# Side-chain replacements in a minibinder against a phasin family protein

The target is a phasin family protein from Rhodospirillales.

Target sequence: MVAKKTTSAAAADKIEETVAAGKETVEAAVKATQDVAQKSYDQAVVLMKENAEKAQKAIYGGYDEYATLGKANYDAYVTAMNVWSKGFEAIGKELYAFSQDSVETSVEAGKSAMACKTVSDLLELQNDVSKKNYDKTIEELTKISEMSVKTANEAMKPIQDSLTGTFEKLTKPIAA

Starting binder: SKFEEFFKKVKEVVREVAEEFPDNEDIQRIAREIEGIVEILEKLVKNDSLFSAVMVVILLIDLIYHLKYLKALVLKEDDN

In silico complex, binder last:
Amino acid sequence: MVAKKTTSAAAADKIEETVAAGKETVEAAVKATQDVAQKSYDQAVVLMKENAEKAQKAIYGGYDEYATLGKANYDAYVTAMNVWSKGFEAIGKELYAFSQDSVETSVEAGKSAMACKTVSDLLELQNDVSKKNYDKTIEELTKISEMSVKTANEAMKPIQDSLTGTFEKLTKPIAA
Amino acid sequence: SKFEEFFKKVKEVVREVAEEFPDNEDIQRIAREIEGIVEILEKLVKNDSLFSAVMVVILLIDLIYHLKYLKALVLKEDDN
Repeated sequence: MVAKKTTSAAAADKIEETVAAGKETVEAAVKATQDVAQKSYDQAVVLMKENAEKAQKAIYGGYDEYATLGKANYDAYVTAMNVWSKGFEAIGKELYAFSQDSVETSVEAGKSAMACKTVSDLLELQNDVSKKNYDKTIEELTKISEMSVKTANEAMKPIQDSLTGTFEKLTKPIAA
Repeated sequence: SKFEEFFKKVKEVVREVAEEFPDNEDIQRIAREIEGIVEILEKLVKNDSLFSAVMVVILLIDLIYHLKYLKALVLKEDDN
């Protein structure tokens, strides 16, 4: 009795000490996640800037021909680069928001788990949380893909419109 | 390394608890589940992606949940 009770109490104390360390580790992980999200956002901005410069150089490779067509073609390139930059910025903000939402959801699930009284309740909660987090991740990947395609299409439109306008300018009006 | 120190502590405590209560099948099962979660966490903390960082937070919360459940099982043994 005394030895067993002391053993169980000692084991419970070690587990509770580990839980307390776990709570501190979660807070460190939240901070680390925020740092990675900021770093990923900063890297995405750098990559968007580099890709815009590469696109500008590729356009200028053919742009020497377009420079003779005047200001409208230059404005189309500038507009396309701005659309591209804004699209990537939006994607970066979405990833950052998703990271924050995922952390908040996980903290709330942890609080709910601490309130559960039965093993069956705890196991059901764990299953529901895991499924919800998976579904949220798939939804986010789909959203990012849609934003990427939208950004690409919107960035190409000013260039297409400029080319159409230049062609129409070179075409004689019909007997008007 | 703060994560590595924590993971070491979890594995040591769980192993000690499992050895202390060898005939309790619920404790043994939860101990193995905790060890599995730690193994996944040890791999994820080495990955520098945003997805891995988010998964680390989620699995740490799940780990704490399992530890609190293990504590409840240990205290149930004390009540006989």

All structures and binding changes described here are computational predictions, not experimental observations.

## 1. Lys71 and Glu77

The binder receives glutamate in place of Lys71 and lysine in place of Glu77. These helix 3 residues form salt bridges with target Glu16 and Lys4, respectively. The pair is expected to leave binding about as is, and the starting design remains the current lead. Both bridges disappear and Glu71 sits near the like-charged target Glu16, but the binder shifts and gains contacts elsewhere, which may compensate.

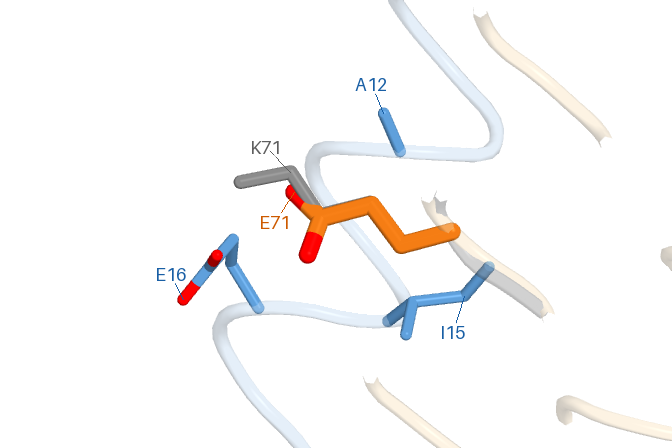
Glutamate in place of Lys71 near target Ala12, Ile15 and Glu16, with the old binder overlaid on the new pose (old side chain gray, new orange, target residues blue). Throughout, dashed lines are the polar contacts of just the one model drawn; the discussion ignores those that don't recur across predictions.

## 2. Glu77

This step puts tyrosine in place of Glu77, the partner of target Lys4. The change decreases the binder's predicted affinity. Tyr77 finds no lasting contact. The lost salt bridge may be responsible, although step 1 tolerates that loss alongside other changes.

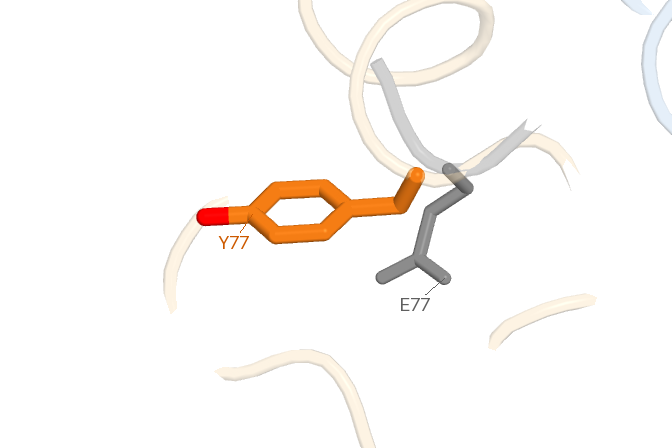
Tyrosine in place of Glu77, with the old binder overlaid on the new pose and no target residue near enough to draw.

## 3. Phe6

Helix 1 takes asparagine in place of Phe6, which lies against target Thr18, Ala21, Gly22 and Thr25. The variant is predicted to perform worse than the current lead. Asn6 hydrogen-bonds to target Thr25, but the binder moves and its Lys9 loses packing. A small polar group probably cannot cover the shallow surface these small target residues form.

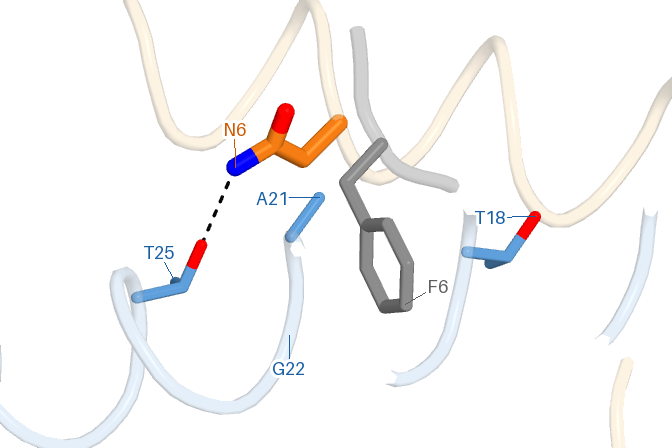
Asparagine in place of Phe6, with target Thr18, Ala21, Gly22 and Thr25.

## 4. Val13 and Val57

The replacements are glutamate in place of Val13, which contacts target Lys14 and Ile15, and phenylalanine in place of Val57, which contacts target Ala29 and Val30. Computationally, this binder compares very unfavorably with the current lead. No reliable bound arrangement emerges. Either a partly buried charge or an oversized ring could be the cause.

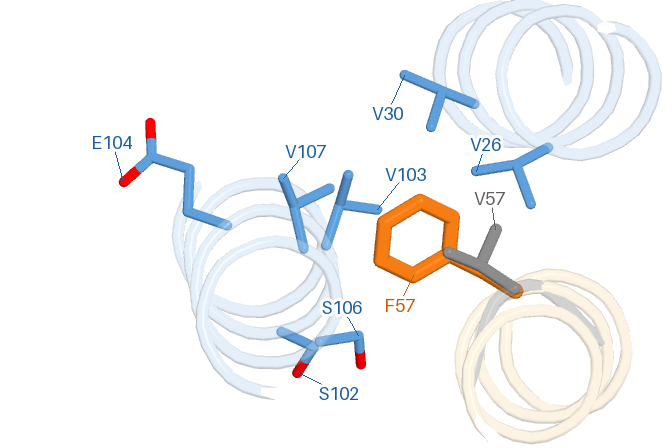
Phenylalanine in place of Val57, overlaid on the earlier pose, near target Val26, Val30, Ser102, Val103 and Ser106.

## 5. Val13

Helix 1 receives proline in place of Val13, beside target Lys14 and Ile15. This is expected to weaken binding. Pro13 only grazes target Lys14 and Thr18, the binder shifts, and its Lys9 loses a salt bridge to target Glu17. Proline likely distorts the helix while giving up valine's nonpolar contact.

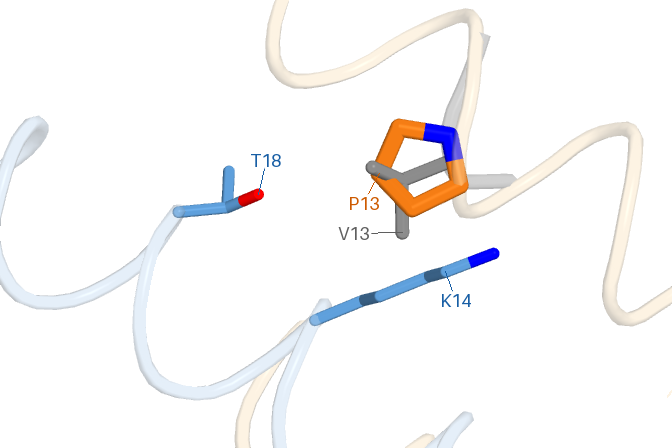
Proline in place of Val13 near target Lys14 and Thr18, with the old binder overlaid on the new pose.

## 6. Phe3

This step puts leucine in place of Phe3, which rests on target Thr25, Ala28 and Ala29. Predicted affinity is essentially unaltered, and the replacement is not kept. Leu3 retains only target Thr25, but the binder settles differently, and new helix 3 contacts with target Leu95, Phe98 and Ser102 may offset the loss.

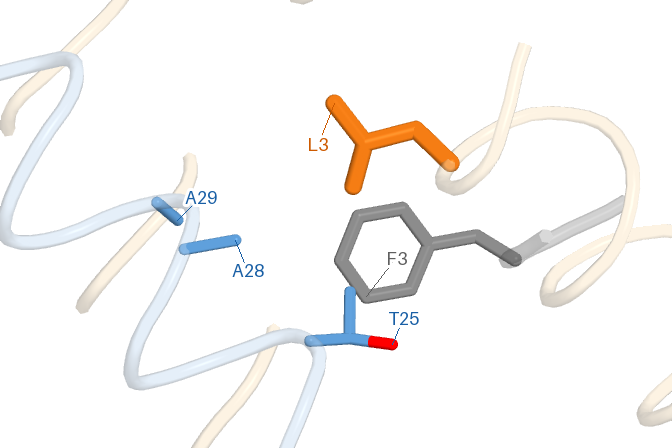
Leucine in place of Phe3, with target Thr25, Ala28 and Ala29.

## 7. Phe6 and Leu70

The binder takes leucine in place of Phe6, which spans target Thr18 to Thr25, and glutamate in place of Leu70, which touches target Ile15. The variant is predicted to perform far worse than the current lead. Its position on the target becomes uncertain. Losing the flat ring and setting a charge against isoleucine are both plausible costs that this step cannot separate.

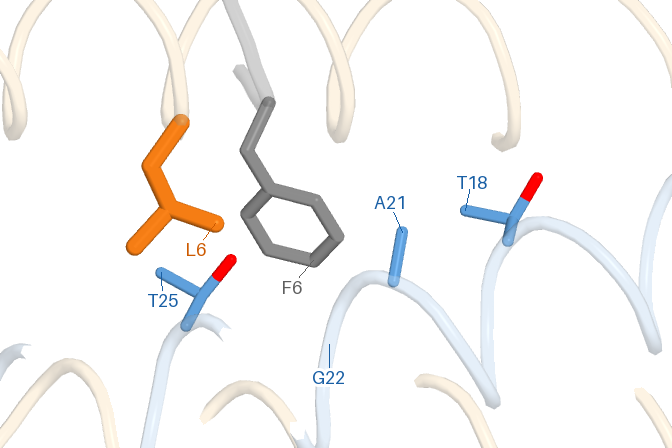
Leucine in place of Phe6, overlaid on the earlier pose, with target Thr18, Ala21, Gly22 and Thr25.

## 8. Val57

Helix 3 receives isoleucine in place of Val57, next to target Ala29 and Val30. Computationally, it binds comparably to the current lead, which stands. Ile57 keeps those contacts and reaches target Thr33, while binder Ala53 loses its backbone hydrogen bond to that residue. The site appears to accept an extra carbon without rewarding it.

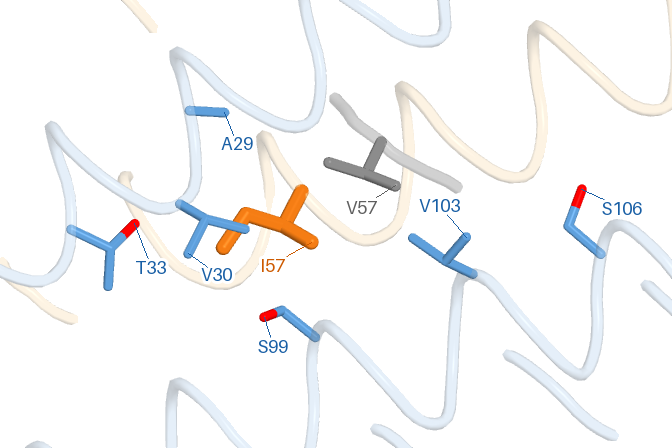
Isoleucine in place of Val57, with target Ala29, Val30, Thr33, Ser99, Val103 and Ser106.

## 9. Lys2

This step puts asparagine in place of Lys2, which only brushes target Glu24 and Ala28. The replacement is expected to leave binding much as it is and is not kept. Asn2 makes no persistent contact, and this peripheral position probably has little to lose.

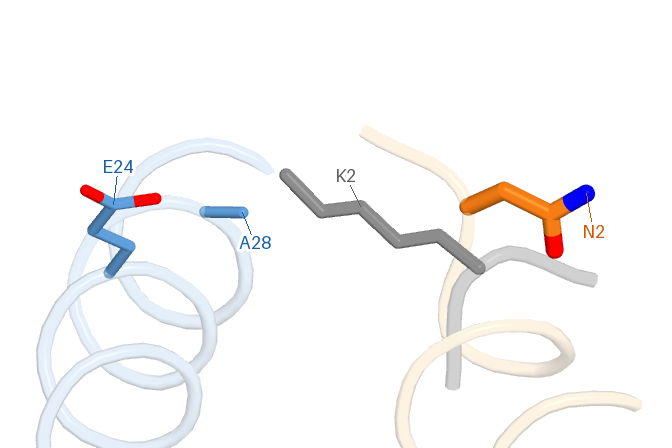
Asparagine in place of Lys2, with target Glu24 and Ala28.

## 10. Glu20 and Leu67

The replacements are asparagine in place of Glu20, which touches target Thr7, and arginine in place of Leu67, which sits against target Ile15, Thr18 and Val19. Together they sharply decrease predicted affinity. No dependable complex results. A long, charged side chain on a largely nonpolar patch is the likelier problem, though neither replacement is tested alone.

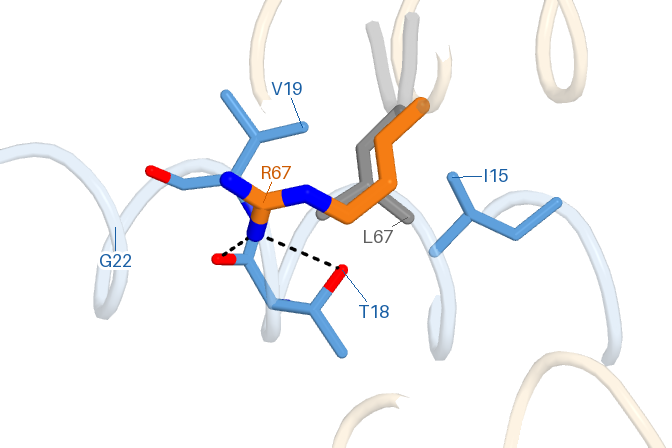
Arginine in place of Leu67, with target Ile15, Thr18, Val19 and Gly22.

## 11. Leu50

Helix 3 takes tyrosine in place of Leu50, which contacts target Val36, Ala37 and Ser99. The variant is predicted to perform worse than the current lead. Tyr50 trades target Ser99 for Thr33 and Leu95, and the binder moves. The contacts do not clearly explain the decline.

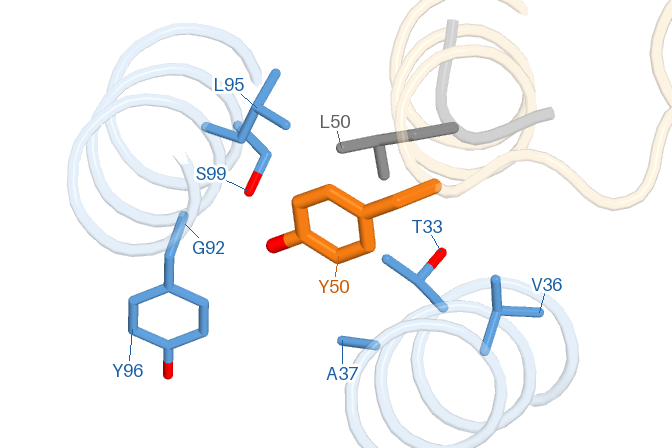
Tyrosine in place of Leu50, near target Thr33, Val36, Ala37, Leu95 and Ser99.

## 12. Ile64

The binder receives proline in place of Ile64, which lies against target Gly22 and Lys23. Computationally, it binds much less favorably than the current lead. No well-defined placement is found. Proline lacks the backbone NH needed for helical hydrogen bonding and probably disrupts the middle of helix 3, the main binding helix.

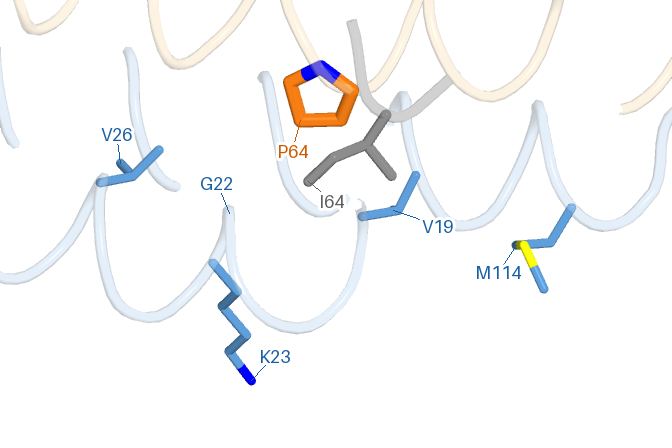
Proline in place of Ile64, with target Val19, Gly22, Lys23, Val26 and Met114.

## 13. Ala53 and Tyr65

This step puts histidine in place of Ala53, which touches target Thr33 and hydrogen-bonds to it through the backbone, and glutamine in place of Tyr65, which contacts target Ala113 and Gln126. The pair is expected to improve binding and becomes the current lead. His53 keeps the hydrogen bond and extends to target Ala32 and Val36, while Gln65 meets target Ser106. The binder shifts, bringing its Ile58 onto target Phe98 and its Ile61 onto target Ser102. A closer fit of helix 3 may explain the gain, but neither replacement can be credited alone.

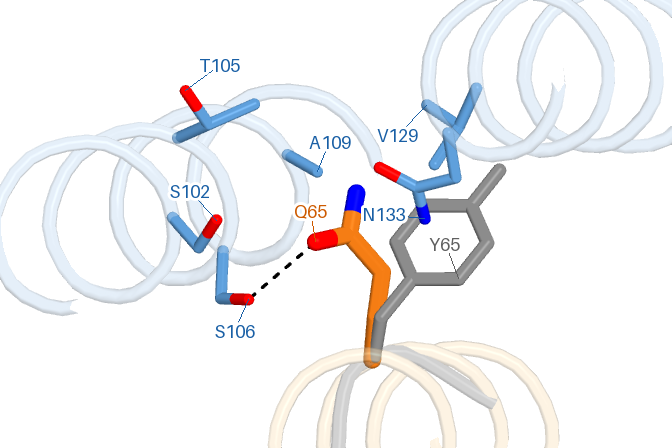
Glutamine in place of Tyr65 near target Ser102, Ser106, Val129 and Asn133, with the old binder overlaid on the new pose.

## 14. Phe6 and Asp78

The replacements are tyrosine in place of Phe6, over target Thr18 to Thr25, and alanine in place of Asp78, against target Lys5. They leave predicted affinity about the same and are not carried forward. Tyr6 preserves the ring's packing and hydrogen-bonds to the target backbone at Thr18 and Gly22, while Ala78 still touches target Lys5. With steps 3 and 7, this suggests that the ring matters more than added hydrogen bonds.

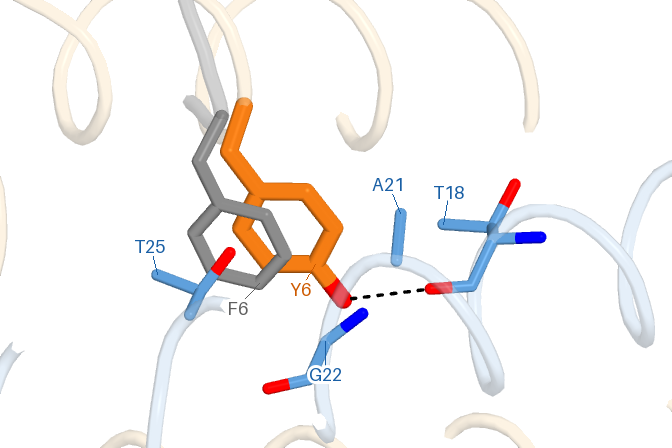
Tyrosine in place of Phe6, with target Thr18, Ala21, Gly22 and Thr25.

## 15. Tyr69

Helix 3 takes phenylalanine in place of Tyr69, which in the current lead contacts target Leu122 and Gln126. The variant is predicted to perform better and becomes the new lead. Phe69 keeps those contacts and adds target Ala113 and Leu125, although binder His53 loses its backbone hydrogen bond. Without the hydroxyl, the ring probably sits more comfortably among these mostly nonpolar residues.

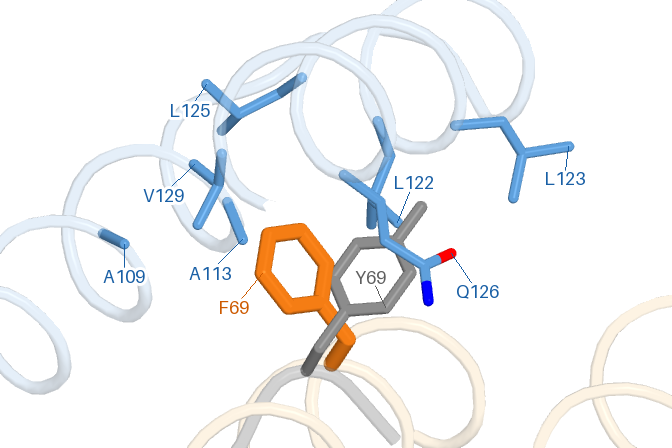
Phenylalanine in place of Tyr69, near target Ala109, Ala113, Leu122, Leu125 and Gln126.

## 16. Lys68

The binder receives leucine in place of Lys68, which now forms a salt bridge with target Glu16 and touches target Val19 and Gly110. Computationally, it binds more favorably than the current lead and is kept. Leu68 contacts only target Val19, while binder Phe69 gains target Ala109 and binder Ile30 gains target Gln126. Nonpolar packing may be worth more here than the salt bridge, since burying lysine's charge is costly.

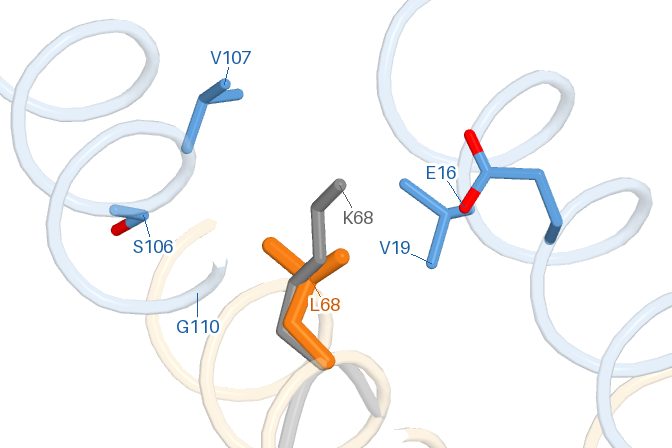
Leucine in place of Lys68, with target Glu16, Val19, Ser106, Val107 and Gly110.

## The final design and what the target favors

The best design carries His53, Gln65, Leu68 and Phe69. It is predicted to bind far better than the starting binder, with a confidently modelled interface.

Final binder: SKFEEFFKKVKEVVREVAEEFPDNEDIQRIAREIEGIVEILEKLVKNDSLFSHVMVVILLIDLIQHLLFLKALVLKEDDN

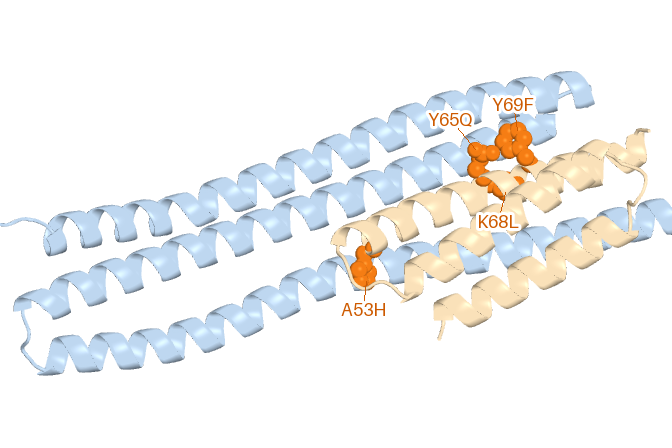
The final complex, with the target pale blue, the binder pale orange and side chains that differ from the start as orange spheres.

The predictions favor a largely nonpolar face formed by binder helices 1 and 3. In helix 1, they favor an aromatic ring at position 6, over target Thr18 to Thr25, and valine at 13, beside target Ile15. In helix 3, aliphatic residues at 57, 60, 64, 67 and 70 follow the target helix from Val30 back to Ile15, while Ile58 and Ile61 reach target Phe98.

The modelled gains all come from helix 3: leucine at 68 against target Val19, phenylalanine at 69 among target Ala113, Leu122 and Leu125, and histidine at 53 together with glutamine at 65, which ends up hydrogen-bonded to target Asn133. Charge appears better placed at the edge, as with binder Glu77 opposite target Lys4, and positions 2 and 3 tolerate the replacements tried.

The predictions disfavor proline within either binding helix, asparagine at 6, and tyrosine at 50 or 77. Charges at 13, 67 or 70 and a large ring at 57 also look risky, though that evidence comes only from paired replacements.